Refining a nanobody against a Rhodobacterales Hpt domain

A phenylalanine, flanked along its helix by aliphatic side chains and glutamates, is the most distinctive residue of this site. It belongs to an Hpt domain-containing protein from Rhodobacterales, and the binder is a nanobody. Every structure and binding outcome here is computed, not measured.

The target, possibly one domain of the full protein: MINWNKADELREDIGVDDFGEIVEVFLQEVEEELATLTDKPVAELPASMHFLKGSALNLGFEDFAEKCRQGERAANQIEISALLSCYNASKKQFLEKYQLD

The starting nanobody: QVQLVETGGGLVQPGGSLRLSCTASGFTFPPIYMNWVRQAPGKGLEWLSGIFLSVGIAYYADSVKGRFTISRDNAKNTLYLQMNSLQPDDTAVYFCAKPENIGGAFLGGGLEYDYWGQGTQVTVSS

Numbering runs sequentially along each chain, not by an antibody scheme. In the starting model, the nanobody's CDR2 sets Phe52 against that phenylalanine, target Phe26, with Val55, Ile57 and Tyr59 also at the interface. CDR3 contributes Asn101, Ile102, Phe106 and Leu107, and CDR1 adds Ile32. Each candidate is made from the template, the best design so far, and compared with it.

The first replacement, Tyr59Asp, ranks far worse. The tyrosine rests on target Ile14 and hydrogen bonds to its backbone, whereas aspartate leaves the model without a reliable binding arrangement. It is probably too short for either job, and brings negative charge toward target Asp13 and Asp18.

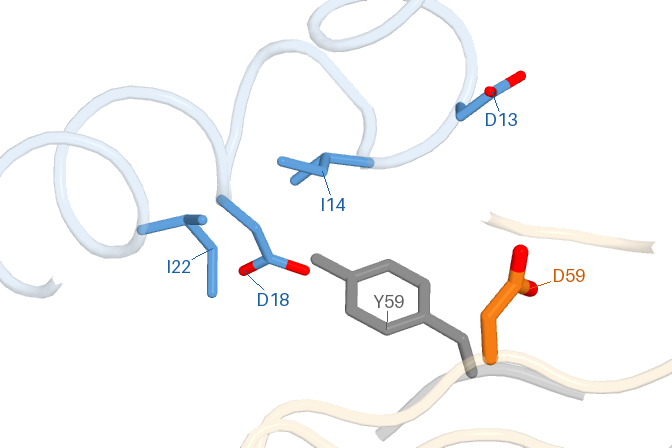
Tyr59Asp with target Asp13, Ile14, Asp18 and Ile22, showing the old side chain in gray, the new in orange and the target's residues in blue. Here and below, any dashes link polar atoms that lie close in one sampled model; a bond that most other predictions lack is treated as absent in the text.

Leu107Tyr, in CDR3, leaves predicted affinity about the same. Leucine touches target Asp13, while tyrosine contacts both Asp13 and Ile14 and hydrogen bonds to their backbones. The cost of stripping water from these polar groups may offset the new bonds. The template keeps leucine.

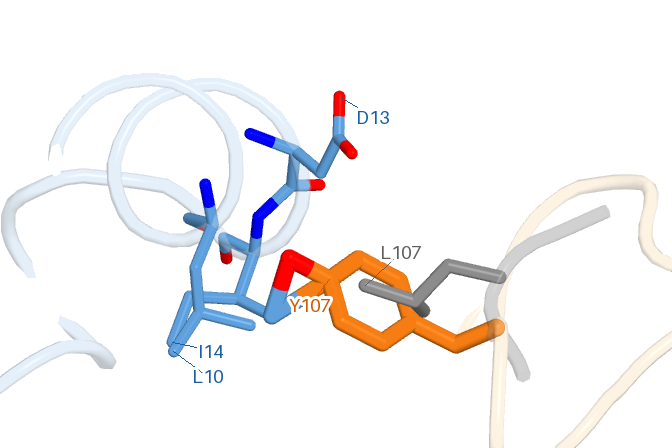
Leu107Tyr beside target Leu10, Asp13 and Ile14.

Phe52Met brings a large predicted loss. Phenylalanine lies against target Ile22 and Phe26, but the methionine candidate cannot be placed with confidence. Hydrophobicity alone seems insufficient here, perhaps because a flexible chain cannot reproduce the ring's flat, rigid face.

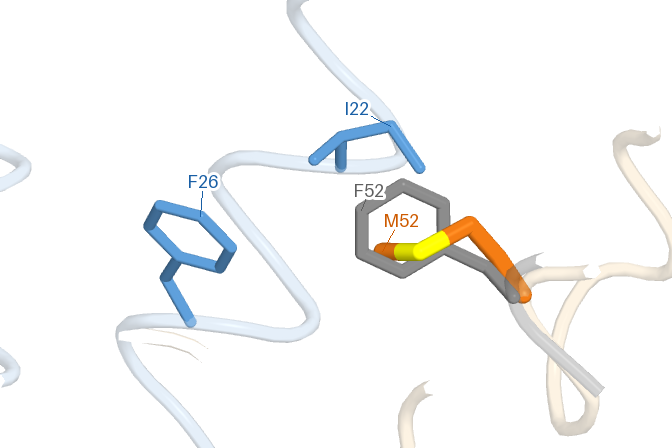
Phe52Met with target Ile22 and Phe26.

Phe52Tyr and Val55Arg together make a candidate that is far less likely to bind, by the model. The template's Phe52 meets the hydrophobic patch and its Val55 touches target Glu21; after the replacements, no dependable complex emerges. A buried hydroxyl or a bulky arginine could be responsible, and the pair does not tell us which.

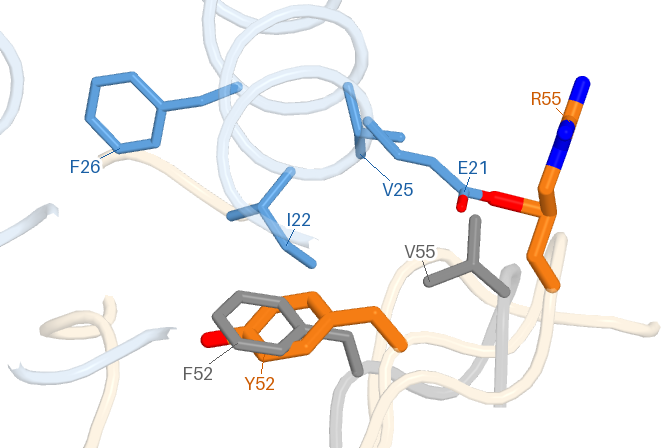
Phe52Tyr and Val55Arg near target Glu21, Ile22, Val25 and Phe26.

With Phe52Trp, predicted affinity decreases. Tryptophan still meets target Ile22 and Phe26, and binder Phe29 gains a contact with target Glu33. However, binder Ile57 loses target Ile22, and binder Tyr59 no longer rests on target Ile14. The larger ring appears to fit at its neighbours' expense.

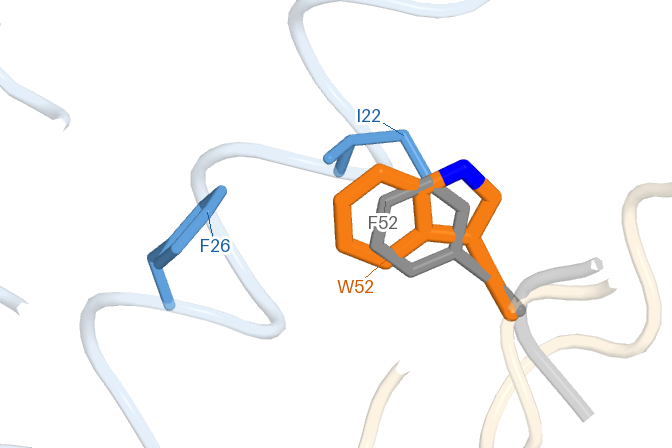
Phe52Trp with target Ile22 and Phe26.

Leu107Phe ranks about level with the template and is not kept. The ring retains leucine's contact with target Asp13 and adds Ile14. As with tyrosine, covering more surface brings no evident benefit, which suggests a position tolerant of several large side chains.

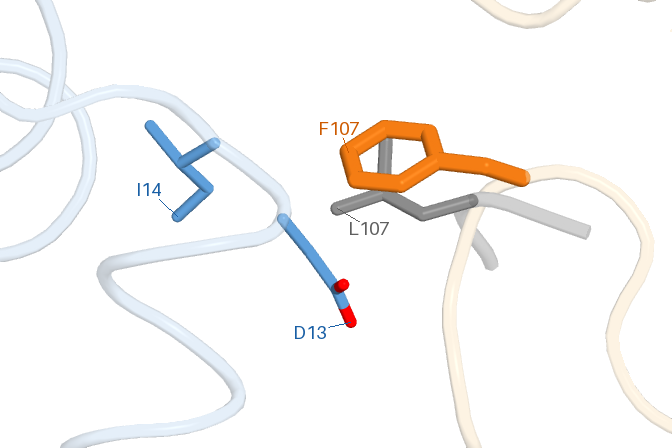
Leu107Phe beside target Asp13 and Ile14.

Asn101Ala, also in CDR3, gives neither a clear predicted gain nor a loss. Asparagine lies against target Phe51, while alanine only grazes target Gly54. Binder Ile32 meanwhile picks up target Phe26, so the lost contact may be either minor or compensated. The starting design remains the template.

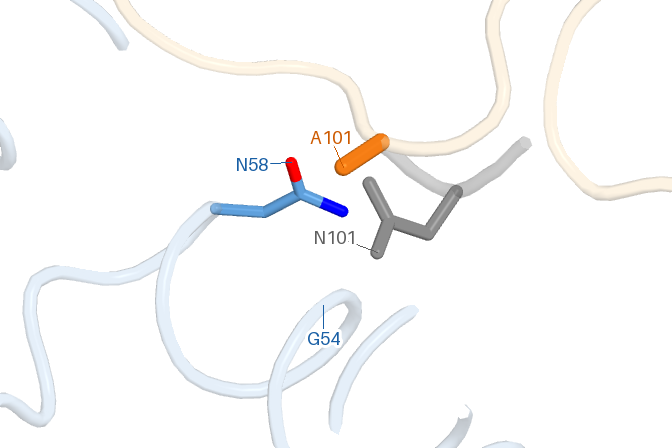
Asn101Ala near target Gly54 and Asn58, with the old binder laid onto the new pose.

Ile57Asn is expected to reduce affinity. In CDR2, isoleucine spans target Asp18, Glu21 and Ile22. Asparagine keeps Ile22 and hydrogen bonds to Asp18, and the backbone of binder Gly103 gains a bond to target Asn58. These bonds apparently do not repay the loss of broad nonpolar contact.

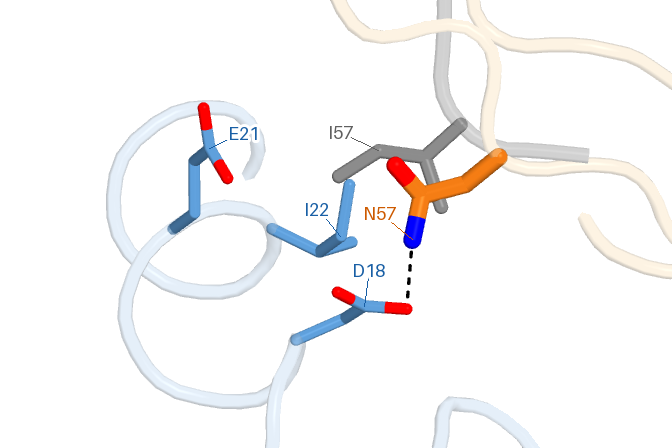
Ile57Asn with target Asp18, Glu21 and Ile22.

Combining Ile32Pro in CDR1 with Gly103Ala in CDR3 gives a candidate that ranks better. Proline gives up isoleucine's contact with target Glu29 and just brushes Val25. Where the glycine only skims target Glu29, Gly54, Ser55 and Asn58, alanine settles against Phe26 and Ser55 and bonds to Asn58 through its own backbone. Closer packing or stiffer loops could explain the gain, though neither replacement can be credited alone. Both enter the template.

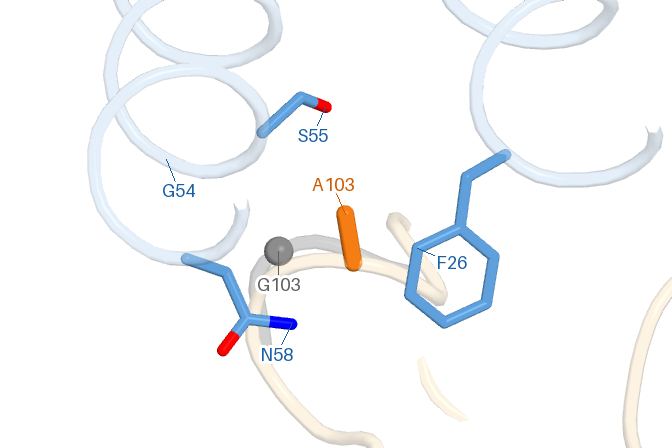
Gly103Ala among target Phe26, Gly54, Ser55 and Asn58.

On this template, Tyr59Phe is a predicted loss. Tyrosine here touches target Ile14 and Ile22 and bonds to the Ile14 backbone; phenylalanine keeps only the nonpolar contact with Ile14. Binder Ile102 gains a backbone bond to target Asn58, and binder Ala103 reaches target Gly54, but the hydroxyl seems to be worth more.

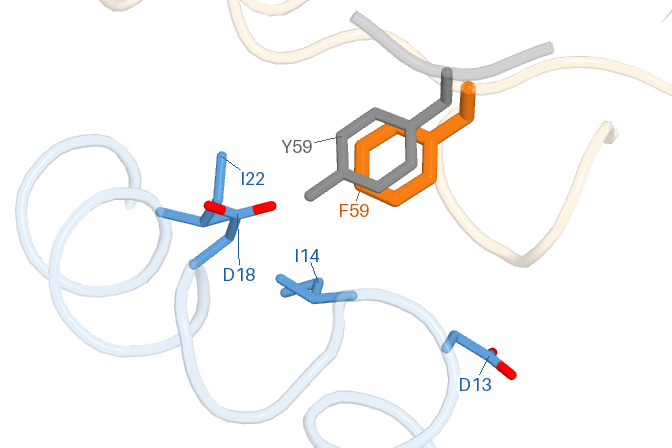
Tyr59Phe with target Asp13, Ile14, Asp18 and Ile22.

Phe52Met, now in the presence of Pro32 and Ala103, ranks far worse. The ring's contacts with target Ile22 and Phe26 again give way to an uncertain placement, so the altered loops do not appear to relieve the need for phenylalanine.

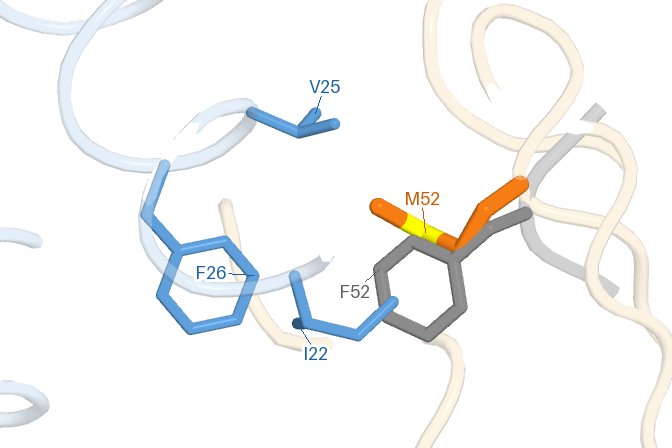
Phe52Met with target Ile22, Val25 and Phe26.

Predicted affinity decreases sharply with Tyr59Trp. Tyrosine's backbone bond to target Ile14 and its contacts with Ile14 and Ile22 have no trustworthy counterpart, since the model cannot settle on a complex. Tryptophan can donate a hydrogen bond, but probably from an unsuitable position and with too much bulk.

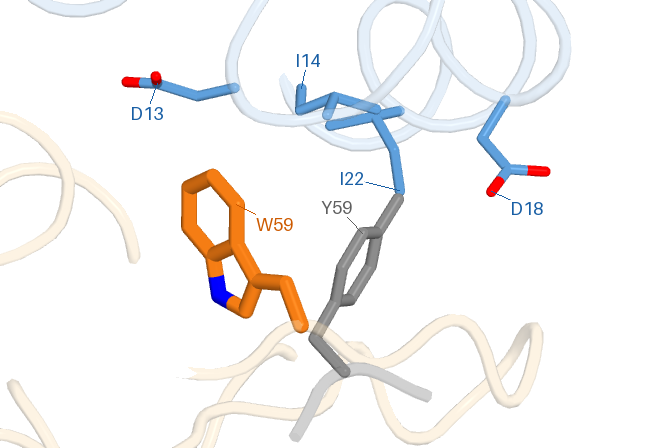
Tyr59Trp with target Asp13, Ile14, Asp18 and Ile22.

Gly104Ala is expected to enhance affinity. This CDR3 glycine makes only glancing contact with target Gly54 and Asn58, whereas alanine sits on Gly54 and its backbone hydrogen bonds to Asn58. A glycine in a target helix leaves room at the surface, which a methyl group plausibly fills. Ala104 joins the template.

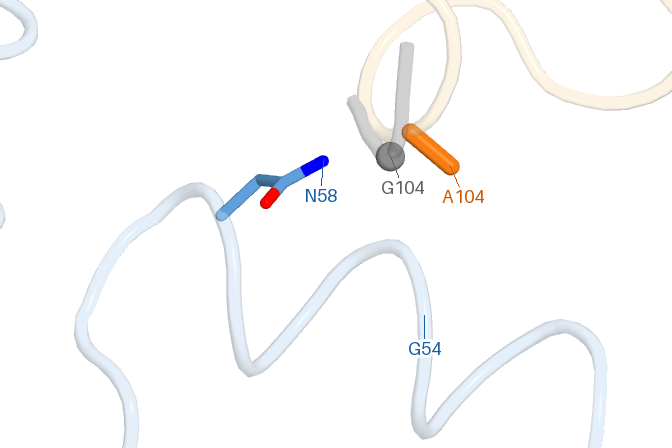
Gly104Ala beside target Gly54 and Asn58.

Pro30Gly, in CDR1, makes the nanobody much less likely to bind, by the model. Proline has no persistent target contact and glycine scarcely reaches target Phe51, yet the nanobody docks differently. Exchanging the most constrained residue for the most flexible may loosen a loop that helps set its orientation.

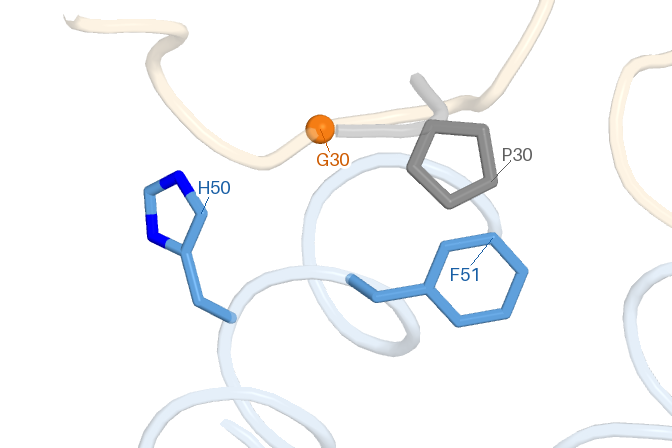
Pro30Gly near target His50 and Phe51, with the old binder laid onto the new pose.

Next door, Phe29Gly produces a large predicted loss. Neither residue holds a lasting contact with the target, so the changes appear elsewhere. Binder Phe52 loses target Phe26, and binder Asn101 loses hydrogen bonds to target Ser55 and the Phe51 backbone. New contacts, from binder Tyr33 to target Glu29 (including a hydrogen bond) and from binder Ile57 to target Glu21, do not compensate. Phe29 probably supports the loops from within.

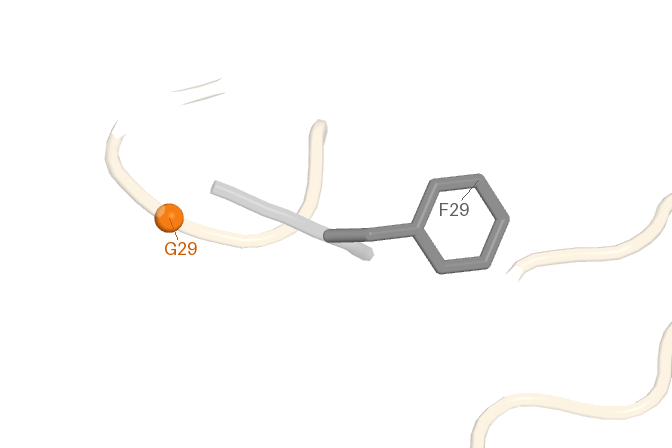
Phe29Gly, with the old binder laid onto the new pose and no target residue close enough to draw.

With Ala105Gly in CDR3, predicted affinity increases. Neither alanine nor glycine engages the target steadily, but binder Ile57, Glu100 and Ile102 gain contacts with target Glu21, Phe51 and Val25, respectively. Binder Ala103 gives up target Phe26 and Ser55, along with a backbone bond to Glu29. This exchange does not by itself explain the gain; glycine may let the loop adopt a less strained shape. The replacement is kept.

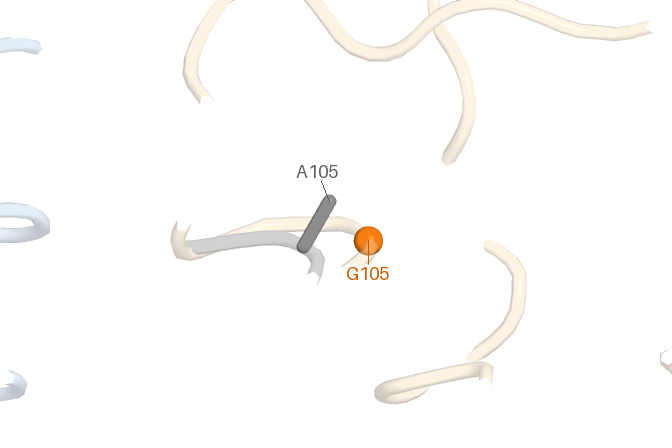
Ala105Gly, with no target residue close enough to draw.

The best design overall carries Ile32Pro, Gly103Ala, Gly104Ala and Ala105Gly. It ranks far better than the start, and its interface is confidently predicted.

Its sequence: QVQLVETGGGLVQPGGSLRLSCTASGFTFPPPYMNWVRQAPGKGLEWLSGIFLSVGIAYYADSVKGRFTISRDNAKNTLYLQMNSLQPDDTAVYFCAKPENIAAGFLGGGLEYDYWGQGTQVTVSS

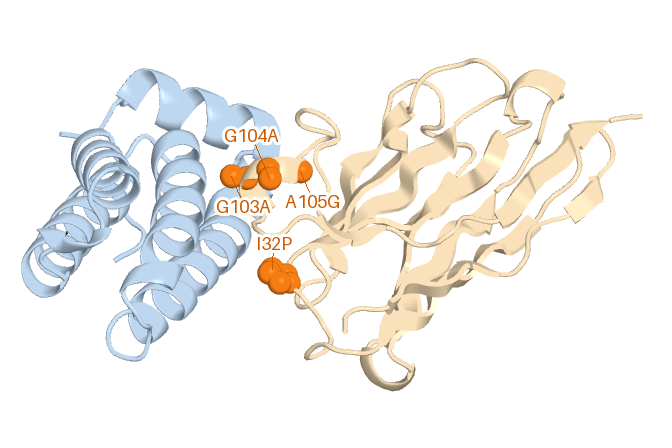
The whole final complex, with the target pale blue, the binder pale orange and the side chains that differ from the start as orange spheres.

Against this target, the predictions favor closely fitted hydrophobic side chains in CDR2. Position 52 wants phenylalanine against target Ile22, Val25 and Phe26, and position 57 prefers isoleucine to asparagine across target Asp18, Glu21 and Ile22. Position 59 wants tyrosine, with a ring for target Ile14 and a hydroxyl for its backbone.

In CDR3, Ile102 covers target Val25, Phe26 and Glu29, and binder Phe106 covers target Leu10, Ile14 and Phe26, although neither position is tested by replacement. Binder Glu100 and Asn101 meet target Phe51. In the starting design, position 101 tolerates alanine, and 107 accepts tyrosine or phenylalanine. Near target Gly54 and Asn58, the model favors small residues, with alanines at binder positions 103 and 104 followed by glycine, though Ala103 is supported only together with Pro32.

The predictions argue against resizing the rings at binder positions 52 and 59, removing the Tyr59 hydroxyl, or trading nonpolar contact at 57 for a hydrogen bond. They also disfavor glycine in place of Phe29 or Pro30, which seem to shape the interface without steadily touching the target.